A glutamate set on a helix, with leucines and alanines for neighbors, was the most distinctive residue of the site on Prp, a ribosomal processing cysteine protease from Lachnospiraceae. A nanobody directed at this site was mutated, and each design was compared with the parent, the best design up to that point. All structures and binding effects described here were computed, and none was measured.

Target sequence: MIRIRVLKNAQAVPVGLRSGGHAGYDQSGFDIICSAVSVLEQNLANSVHALTDARFTCEIDEKTGTFLFQLIDQNDEKAGLLLASCLLGLEAVQEAYGNDYLTITDQEV

Starting nanobody, numbered sequentially rather than by an antibody scheme: DVQLQASGGGSVQAGGSLRLSCVASQNTSSFSLMGWYRQVPGSQRERVALIVYQHIFYAGSVEGRFTISRDNAKNSIYLQMNNLKPEDSAVYYCRAYRGTSYWGQGTQVTVSS

Folding the sequences together gives this model.
Amino acid sequence: MIRIRVLKNAQAVPVGLRSGGHAGYDQSGFDIICSAVSVLEQNLANSVHALTDARFTCEIDEKTGTFLFQLIDQNDEKAGLLLASCLLGLEAVQEAYGNDYLTITDQEV
Amino acid sequence: DVQLQASGGGSVQAGGSLRLSCVASQNTSSFSLMGWYRQVPGSQRERVALIVYQHIFYAGSVEGRFTISRDNAKNSIYLQMNNLKPEDSAVYYCRAYRGTSYWGQGTQVTVSS
Repeated sequence: MIRIRVLKNAQAVPVGLRSGGHAGYDQSGFDIICSAVSVLEQNLANSVHALTDARFTCEIDEKTGTFLFQLIDQNDEKAGLLLASCLLGLEAVQEAYGNDYLTITDQEV
Repeated sequence: DVQLQASGGGSVQAGGSLRLSCVASQNTSSFSLMGWYRQVPGSQRERVALIVYQHIFYAGSVEGRFTISRDNAKNSIYLQMNNLKPEDSAVYYCRAYRGTSYWGQGTQVTVSS
């Protein structure tokens, strides 16, 4: 199961994304979901870097399968929109495959 | 499942105002996208106004005249339509999105010159 945490500030604005999980499912179904999540996460980090001046942190731990993206410039409109775009994609993946493979929950930071 | 009930349509003269409401059967804060679309017979639905998280978008033809808002305490979104024009006449549909789209039944807006 892949667990996604949407990091939200005190104003309930998305400002980051944490993901983690491990194999334990049908390999073909899990590989597809892992690939979809990985592409969305990589595109988020790459797009914020290439298309905005927003400061952010991005931490990847392949041992634990952990991805952590956090905006420092939480009010940057362009970076906020790119994060929203990534979250819409993750919701579509969850809808397509169900909660048995991918969960998305909020976390206040 | 998610149900959306749109209301507030009616007939008005050009230059008038209307306020549309859409009530969701679930907490509106759980939807990453909510908004309004409109359709005239024989055409595709067109986007009018959206709320995507904290971001708001308007079609160019309505910007400055229409205002979308959300009240999560009432599980509702609204469309305040000012300075209405005959070309705003359409059936207005609300949409909520959470990995898939949910649509309201629509409410008719008719603007006479």

The glutamate, E91, formed hydrogen bonds with the binder's S32 in CDR1 and Y53 in CDR2. Y53 also lay against target P14, A84 and L87, while its CDR2 neighbors Q54, H55 and F57 met target V13, G80 and L81. In CDR3, Y97 rested on target L88 and T100 on target E95.

The first design, Y to R at position 97, was predicted to weaken binding. The tyrosine had covered target L88, a nonpolar surface that probably suited a ring better than a charge. The arginine variant could not be placed reliably, and the parent was kept.

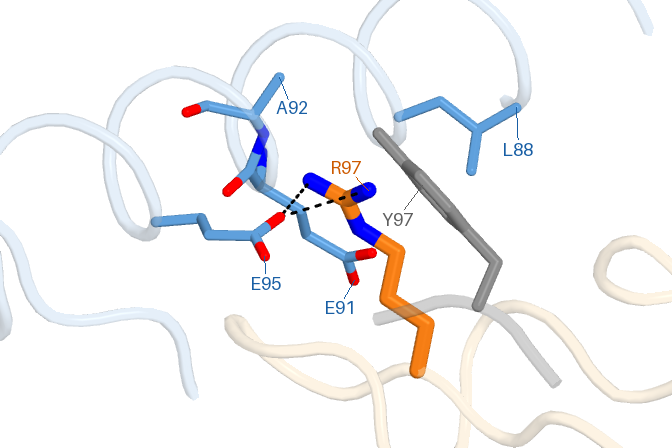
Y to R at position 97 near target L88, E91 and E95, with the old side chain gray, the new one orange and target residues blue. Dashes in these pictures mark polar contacts in a single prediction; the text goes by what most predictions agree on, which may be fewer bonds.

Y to D at position 97 was predicted to weaken binding greatly, and again gave no dependable pose. Aspartate offered little to cover target L88 and may also have been repelled by the nearby glutamates. Neither charge replaced the ring.

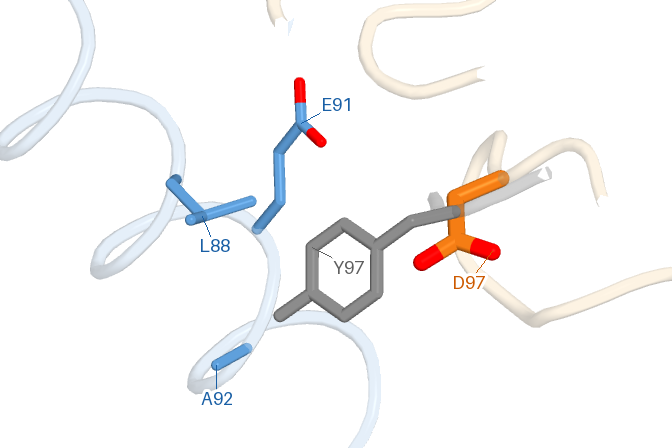
Y to D at position 97, with target L88, E91 and A92.

With H to D at position 55, predicted binding fell sharply. The histidine had lain on target G80 and L81 and hydrogen-bonded to their backbone. The variant's placement was uncertain, but burying a carboxylate against this uncharged stretch of helix would probably be costly.

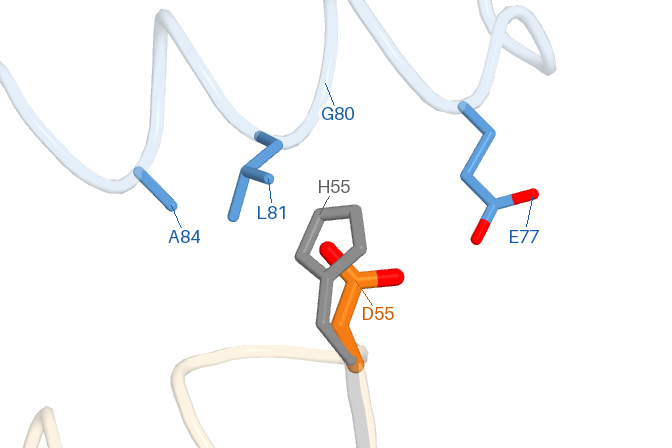
H to D at position 55, overlaid on the parent's pose near target G80 and L81.

G to F at position 99 left predicted binding about the same. Where glycine had only grazed the target, phenylalanine pressed against E91, Q94 and I104. Other contacts shifted, with binder V52 gaining target L88 while Y97 lost it and T100 left target E95. Gains and losses may have canceled, and the parent stayed.

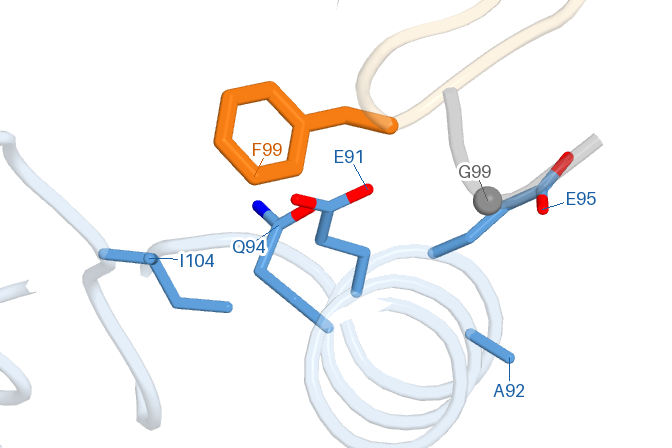
G to F at position 99, with target E91, Q94 and I104.

A design combining F to M at position 57 with G to H at position 99 was predicted to bind much more weakly. It removed a ring from target L81 and added a polar one near target E91 and E95. No reliable pose emerged, and neither mutation could be blamed individually.

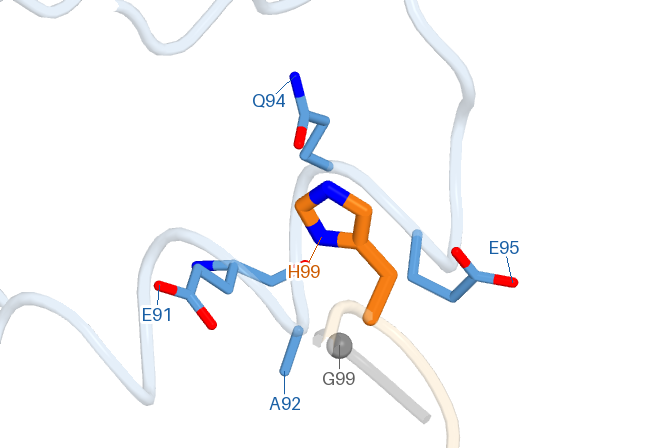
G to H at position 99, overlaid on the parent's pose near target E91 and E95.

V to I at position 52, together with Q to N at position 54, weakened predicted binding. The valine had brushed target A84 and L88, and the glutamine had rested on target V13. Even these conservative mutations left the pose uncertain, so contacts offered no explanation.

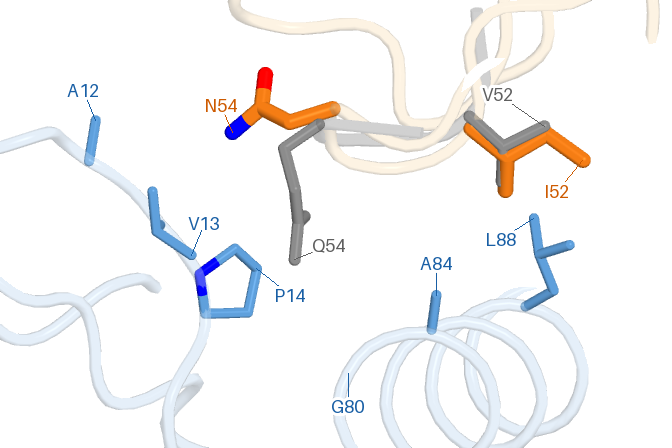
V to I at position 52 and Q to N at position 54, with target V13, A84 and L88.

H to F at position 55 was predicted to strengthen binding greatly. Phenylalanine gave up the histidine's backbone hydrogen bonds, kept its contact with target G80 and L81, and reached target E77. Glycine has no side chain, so G80 leaves a flat patch on the helix, which a nonpolar ring apparently suited better than a polar one. This design became the parent.

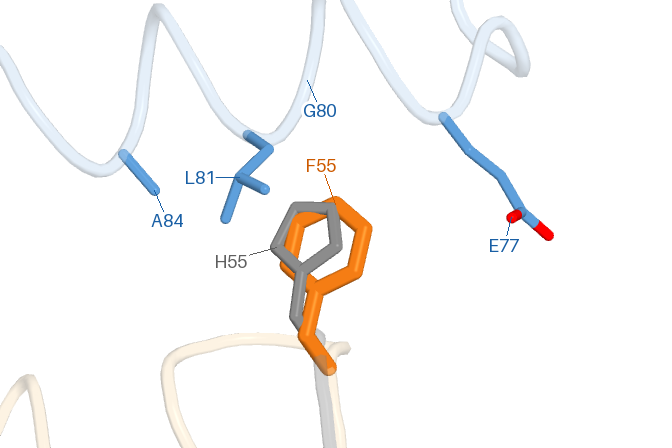
H to F at position 55, with target E77, G80 and L81.

Pairing F to E at position 55 with G to Y at position 99 brought a large predicted loss of binding and no trustworthy pose. Trading the ring on target G80 and L81 for an acid echoed the earlier aspartate, although the tyrosine, replacing a glycine at the edge of the interface, may have contributed.

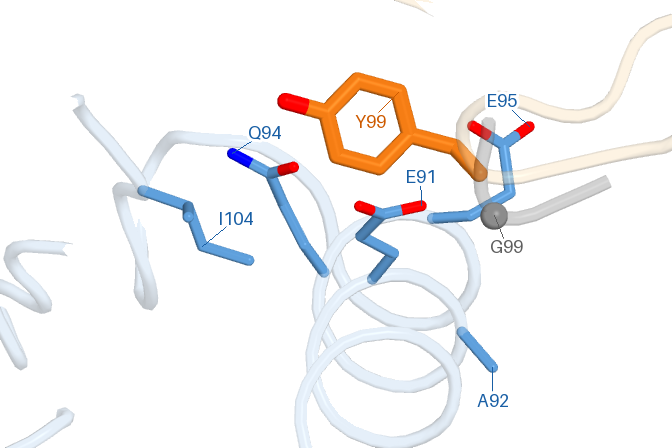
G to Y at position 99, overlaid on the parent's pose near target E91, Q94 and I104.

S to R at position 30 and M to L at position 34, both in CDR1, were together predicted to strengthen binding. Neither position held a steady contact before or after, so any effect was presumably indirect. Binder V52 now met target L88, F55 reached target A84, and Y97 traded a hydrogen bond to the backbone of target L88 for packing on E91, while T100 slipped away from target E95. Both mutations were carried forward in the new parent.

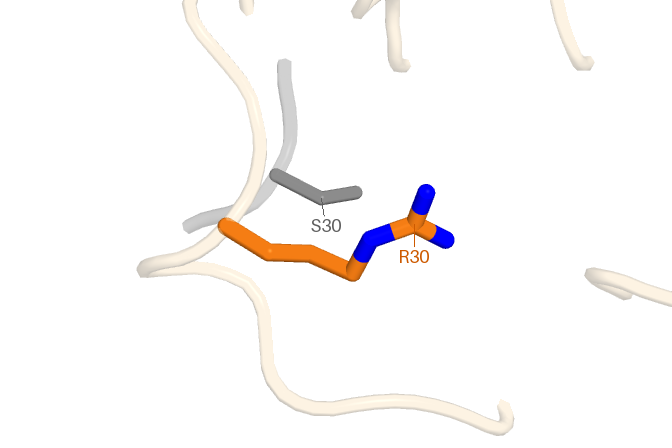
S to R at position 30, with no target residue close enough to be drawn.

Predicted binding dropped steeply with S to R at position 32 plus G to R at position 99. The serine had hydrogen-bonded to target E91, and the glycine had lain just beside it. Two long side chains may have crowded that glutamate despite their complementary charge, but the pose was too uncertain to tell.

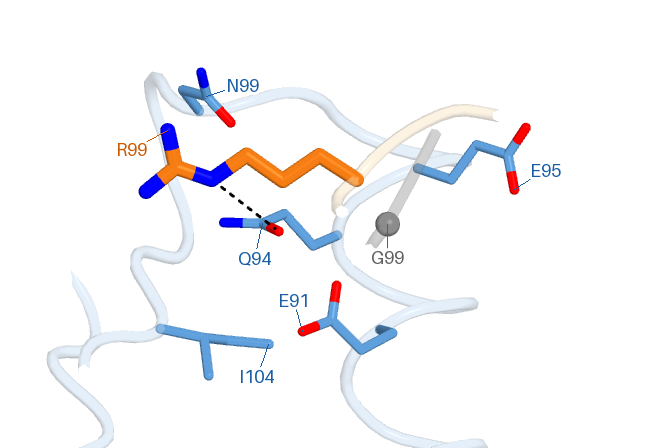
G to R at position 99, with target E91, Q94 and E95.

R to S at position 98 was predicted to weaken binding severely. In the parent, this CDR3 arginine formed salt bridges with target E91 and D106, though it also approached the like charge of target K8. Serine made no lasting contact, and binder Y97 lost its hydrogen bond to target E95. The bridges evidently outweighed the repulsion.

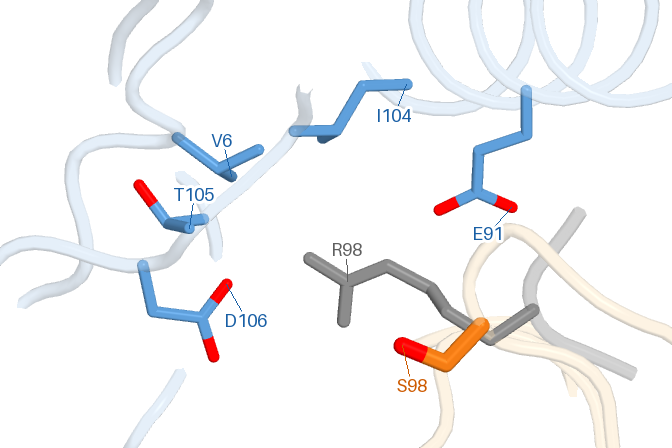
R to S at position 98, with target E91 and D106.

Y to R at position 97, combined with T to N at position 100, lowered predicted binding. The tyrosine had lain on target E91 and hydrogen-bonded to E95. Arginine formed salt bridges with both, but binder Y53 and R98 lost their bonds to E91, suggesting competition for the glutamate. Position 100 only skimmed target E95 with either side chain.

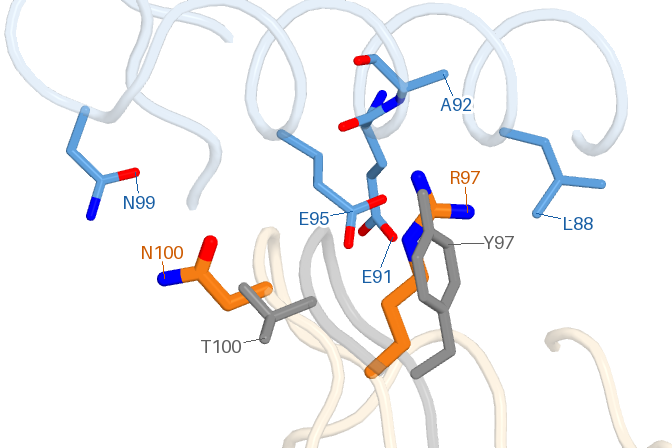
Y to R at position 97 and T to N at position 100, with target E91 and E95.

A design with Q to F at position 54 and F to H at position 55 was predicted to bind far more weakly and could not be positioned reliably. Restoring histidine over target G80 and L81 undid an earlier gain, so the effect of a ring near target V13 remained unknown.

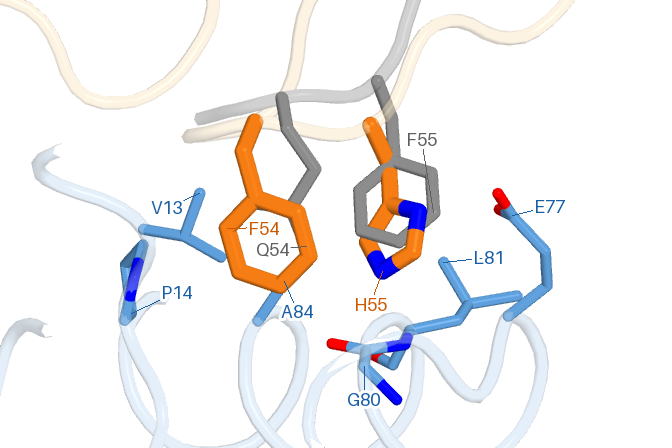
Q to F at position 54 and F to H at position 55, with target V13, G80 and L81.

F to Y at position 57 was predicted to weaken binding. The phenylalanine had only a light touch on target L81, and tyrosine kept no steady contact. The hydroxyl may have been unwelcome beside leucine, though so small a contact explained little.

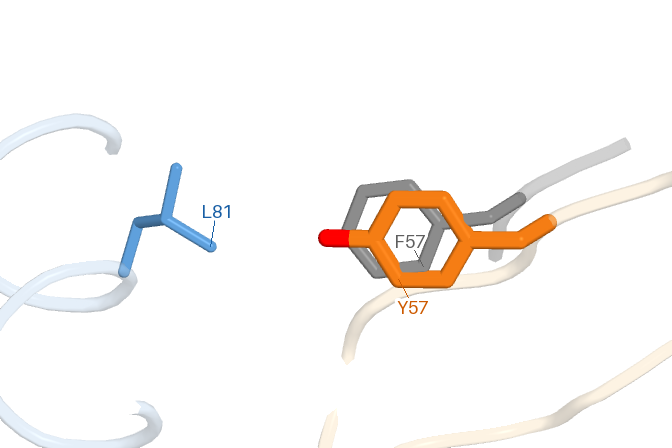
F to Y at position 57, with target L81.

Binding was predicted to weaken greatly with F to Y at position 55 and F to L at position 57. Tyrosine stayed on target G80 and L81 and hydrogen-bonded to the backbone of E77 and L81, but no longer covered A84. Leucine lost the light contact with target L81. Either mutation could have been responsible, and the added hydrogen bonds did not rescue the pair.

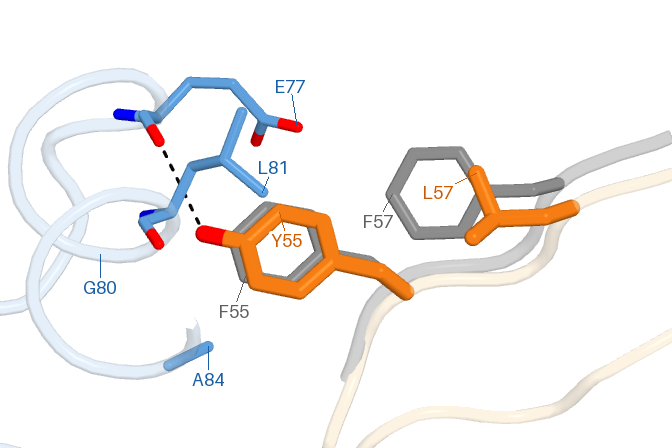
F to Y at position 55 and F to L at position 57, with target E77, G80, L81 and A84.

S to R at position 32 with S to D at position 101 also caused a large predicted loss. Arginine replaced the serine's hydrogen bond to target E91 with salt bridges to E91 and D106, but came close to target K8. Position 101 lost its faint contact with target E95. Binder V52, F55 and Y97 shed packing on target L88, A84 and E91, respectively, and new contacts by Y53 and F55 apparently did not compensate.

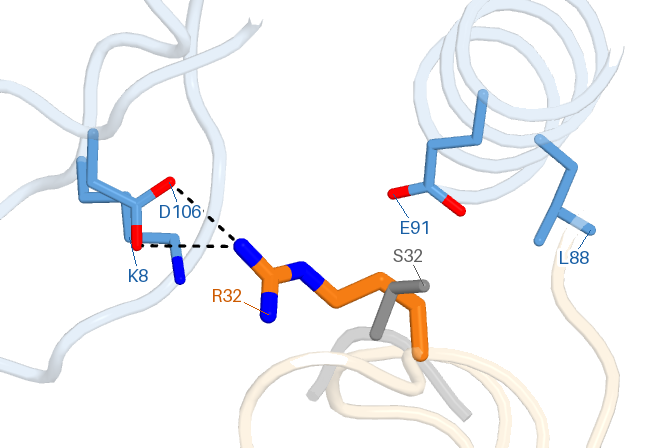
S to R at position 32, with target K8, E91 and D106.

For Y to A at position 53, the prediction was much weaker binding. Tyrosine had spanned target P14, A84 and L87 while hydrogen-bonding to E91, whereas alanine reached only P14. New backbone hydrogen bonds from binder S29 and G99 did not make up the loss, suggesting that the site needed a side chain serving both its nonpolar and acidic parts.

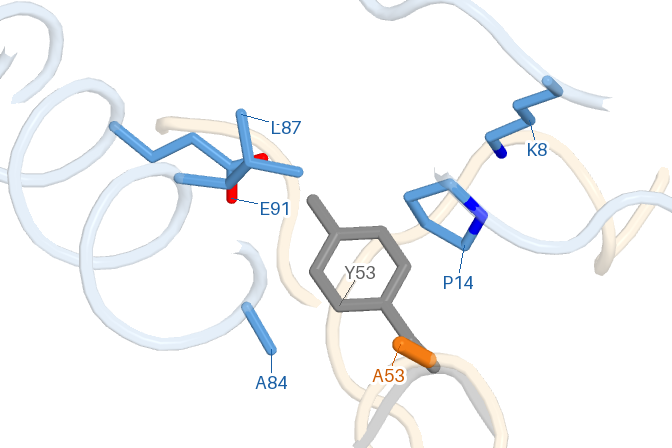
Y to A at position 53, with target P14, A84, L87 and E91.

S to T at position 32 and R to I at position 98 together were predicted to weaken binding sharply. Threonine kept the hydrogen bond to target E91 and added packing, but isoleucine lost the salt bridges to target E91 and D106. Given the earlier result with serine at position 98, the missing arginine was the likelier cause.

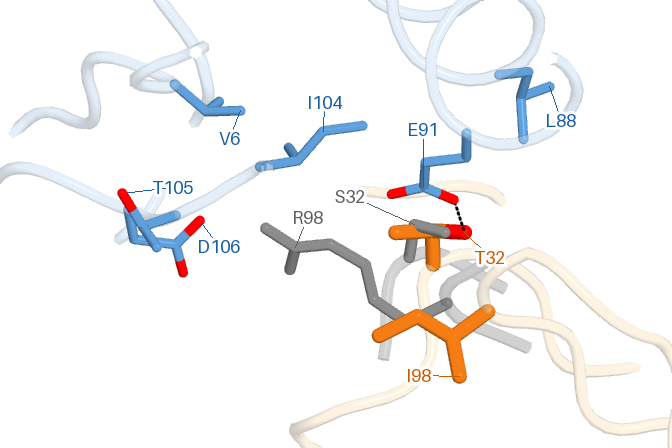
S to T at position 32 and R to I at position 98, with target E91 and D106.

Y to R at position 97, made alone in this parent, was predicted to weaken binding greatly. Arginine again bridged target E91 and E95, and again binder Y53 and R98 lost their bonds to E91. The new salt bridges seemed to displace better interactions, and the parent was kept.

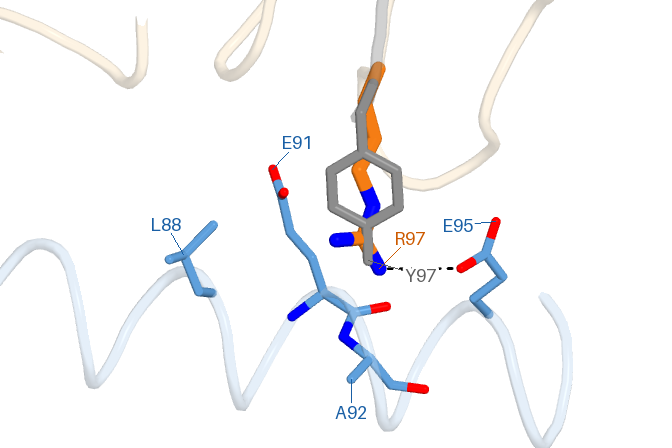
Y to R at position 97, with target L88, E91 and E95.

The best design overall carried H to F at position 55, S to R at position 30 and M to L at position 34. It had a confidently modeled interface and was predicted to bind far more strongly than the start.

Final sequence: DVQLQASGGGSVQAGGSLRLSCVASQNTSRFSLLGWYRQVPGSQRERVALIVYQFIFYAGSVEGRFTISRDNAKNSIYLQMNNLKPEDSAVYYCRAYRGTSYWGQGTQVTVSS

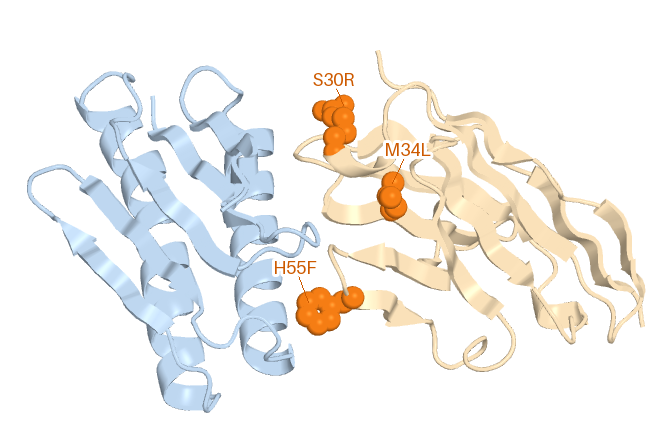
The final complex, with the target pale blue, the binder pale orange and side chains differing from the start as orange spheres.

The predictions favored a binder that covered the target's nonpolar helix face and surrounded E91 without crowding it. On the nonpolar side, that meant phenylalanine at binder position 55 over target G80, L81 and A84, and tyrosine at 53 reaching from P14 and L87 to E91, supported by binder V52, Q54 and F57. On the acidic side, it meant arginine at 98 bridging target E91 and D106, tyrosine at 97 beside target E91 and E95, and probably a small hydroxyl side chain at 32. R30 and L34 were favored as a pair, without direct contacts. The predictions disfavored acidic or polar residues at 55, either charge at 97, tyrosine at 57, loss of Y53 or R98, and designs with extra arginines around E91, while phenylalanine at 99 brought no net gain.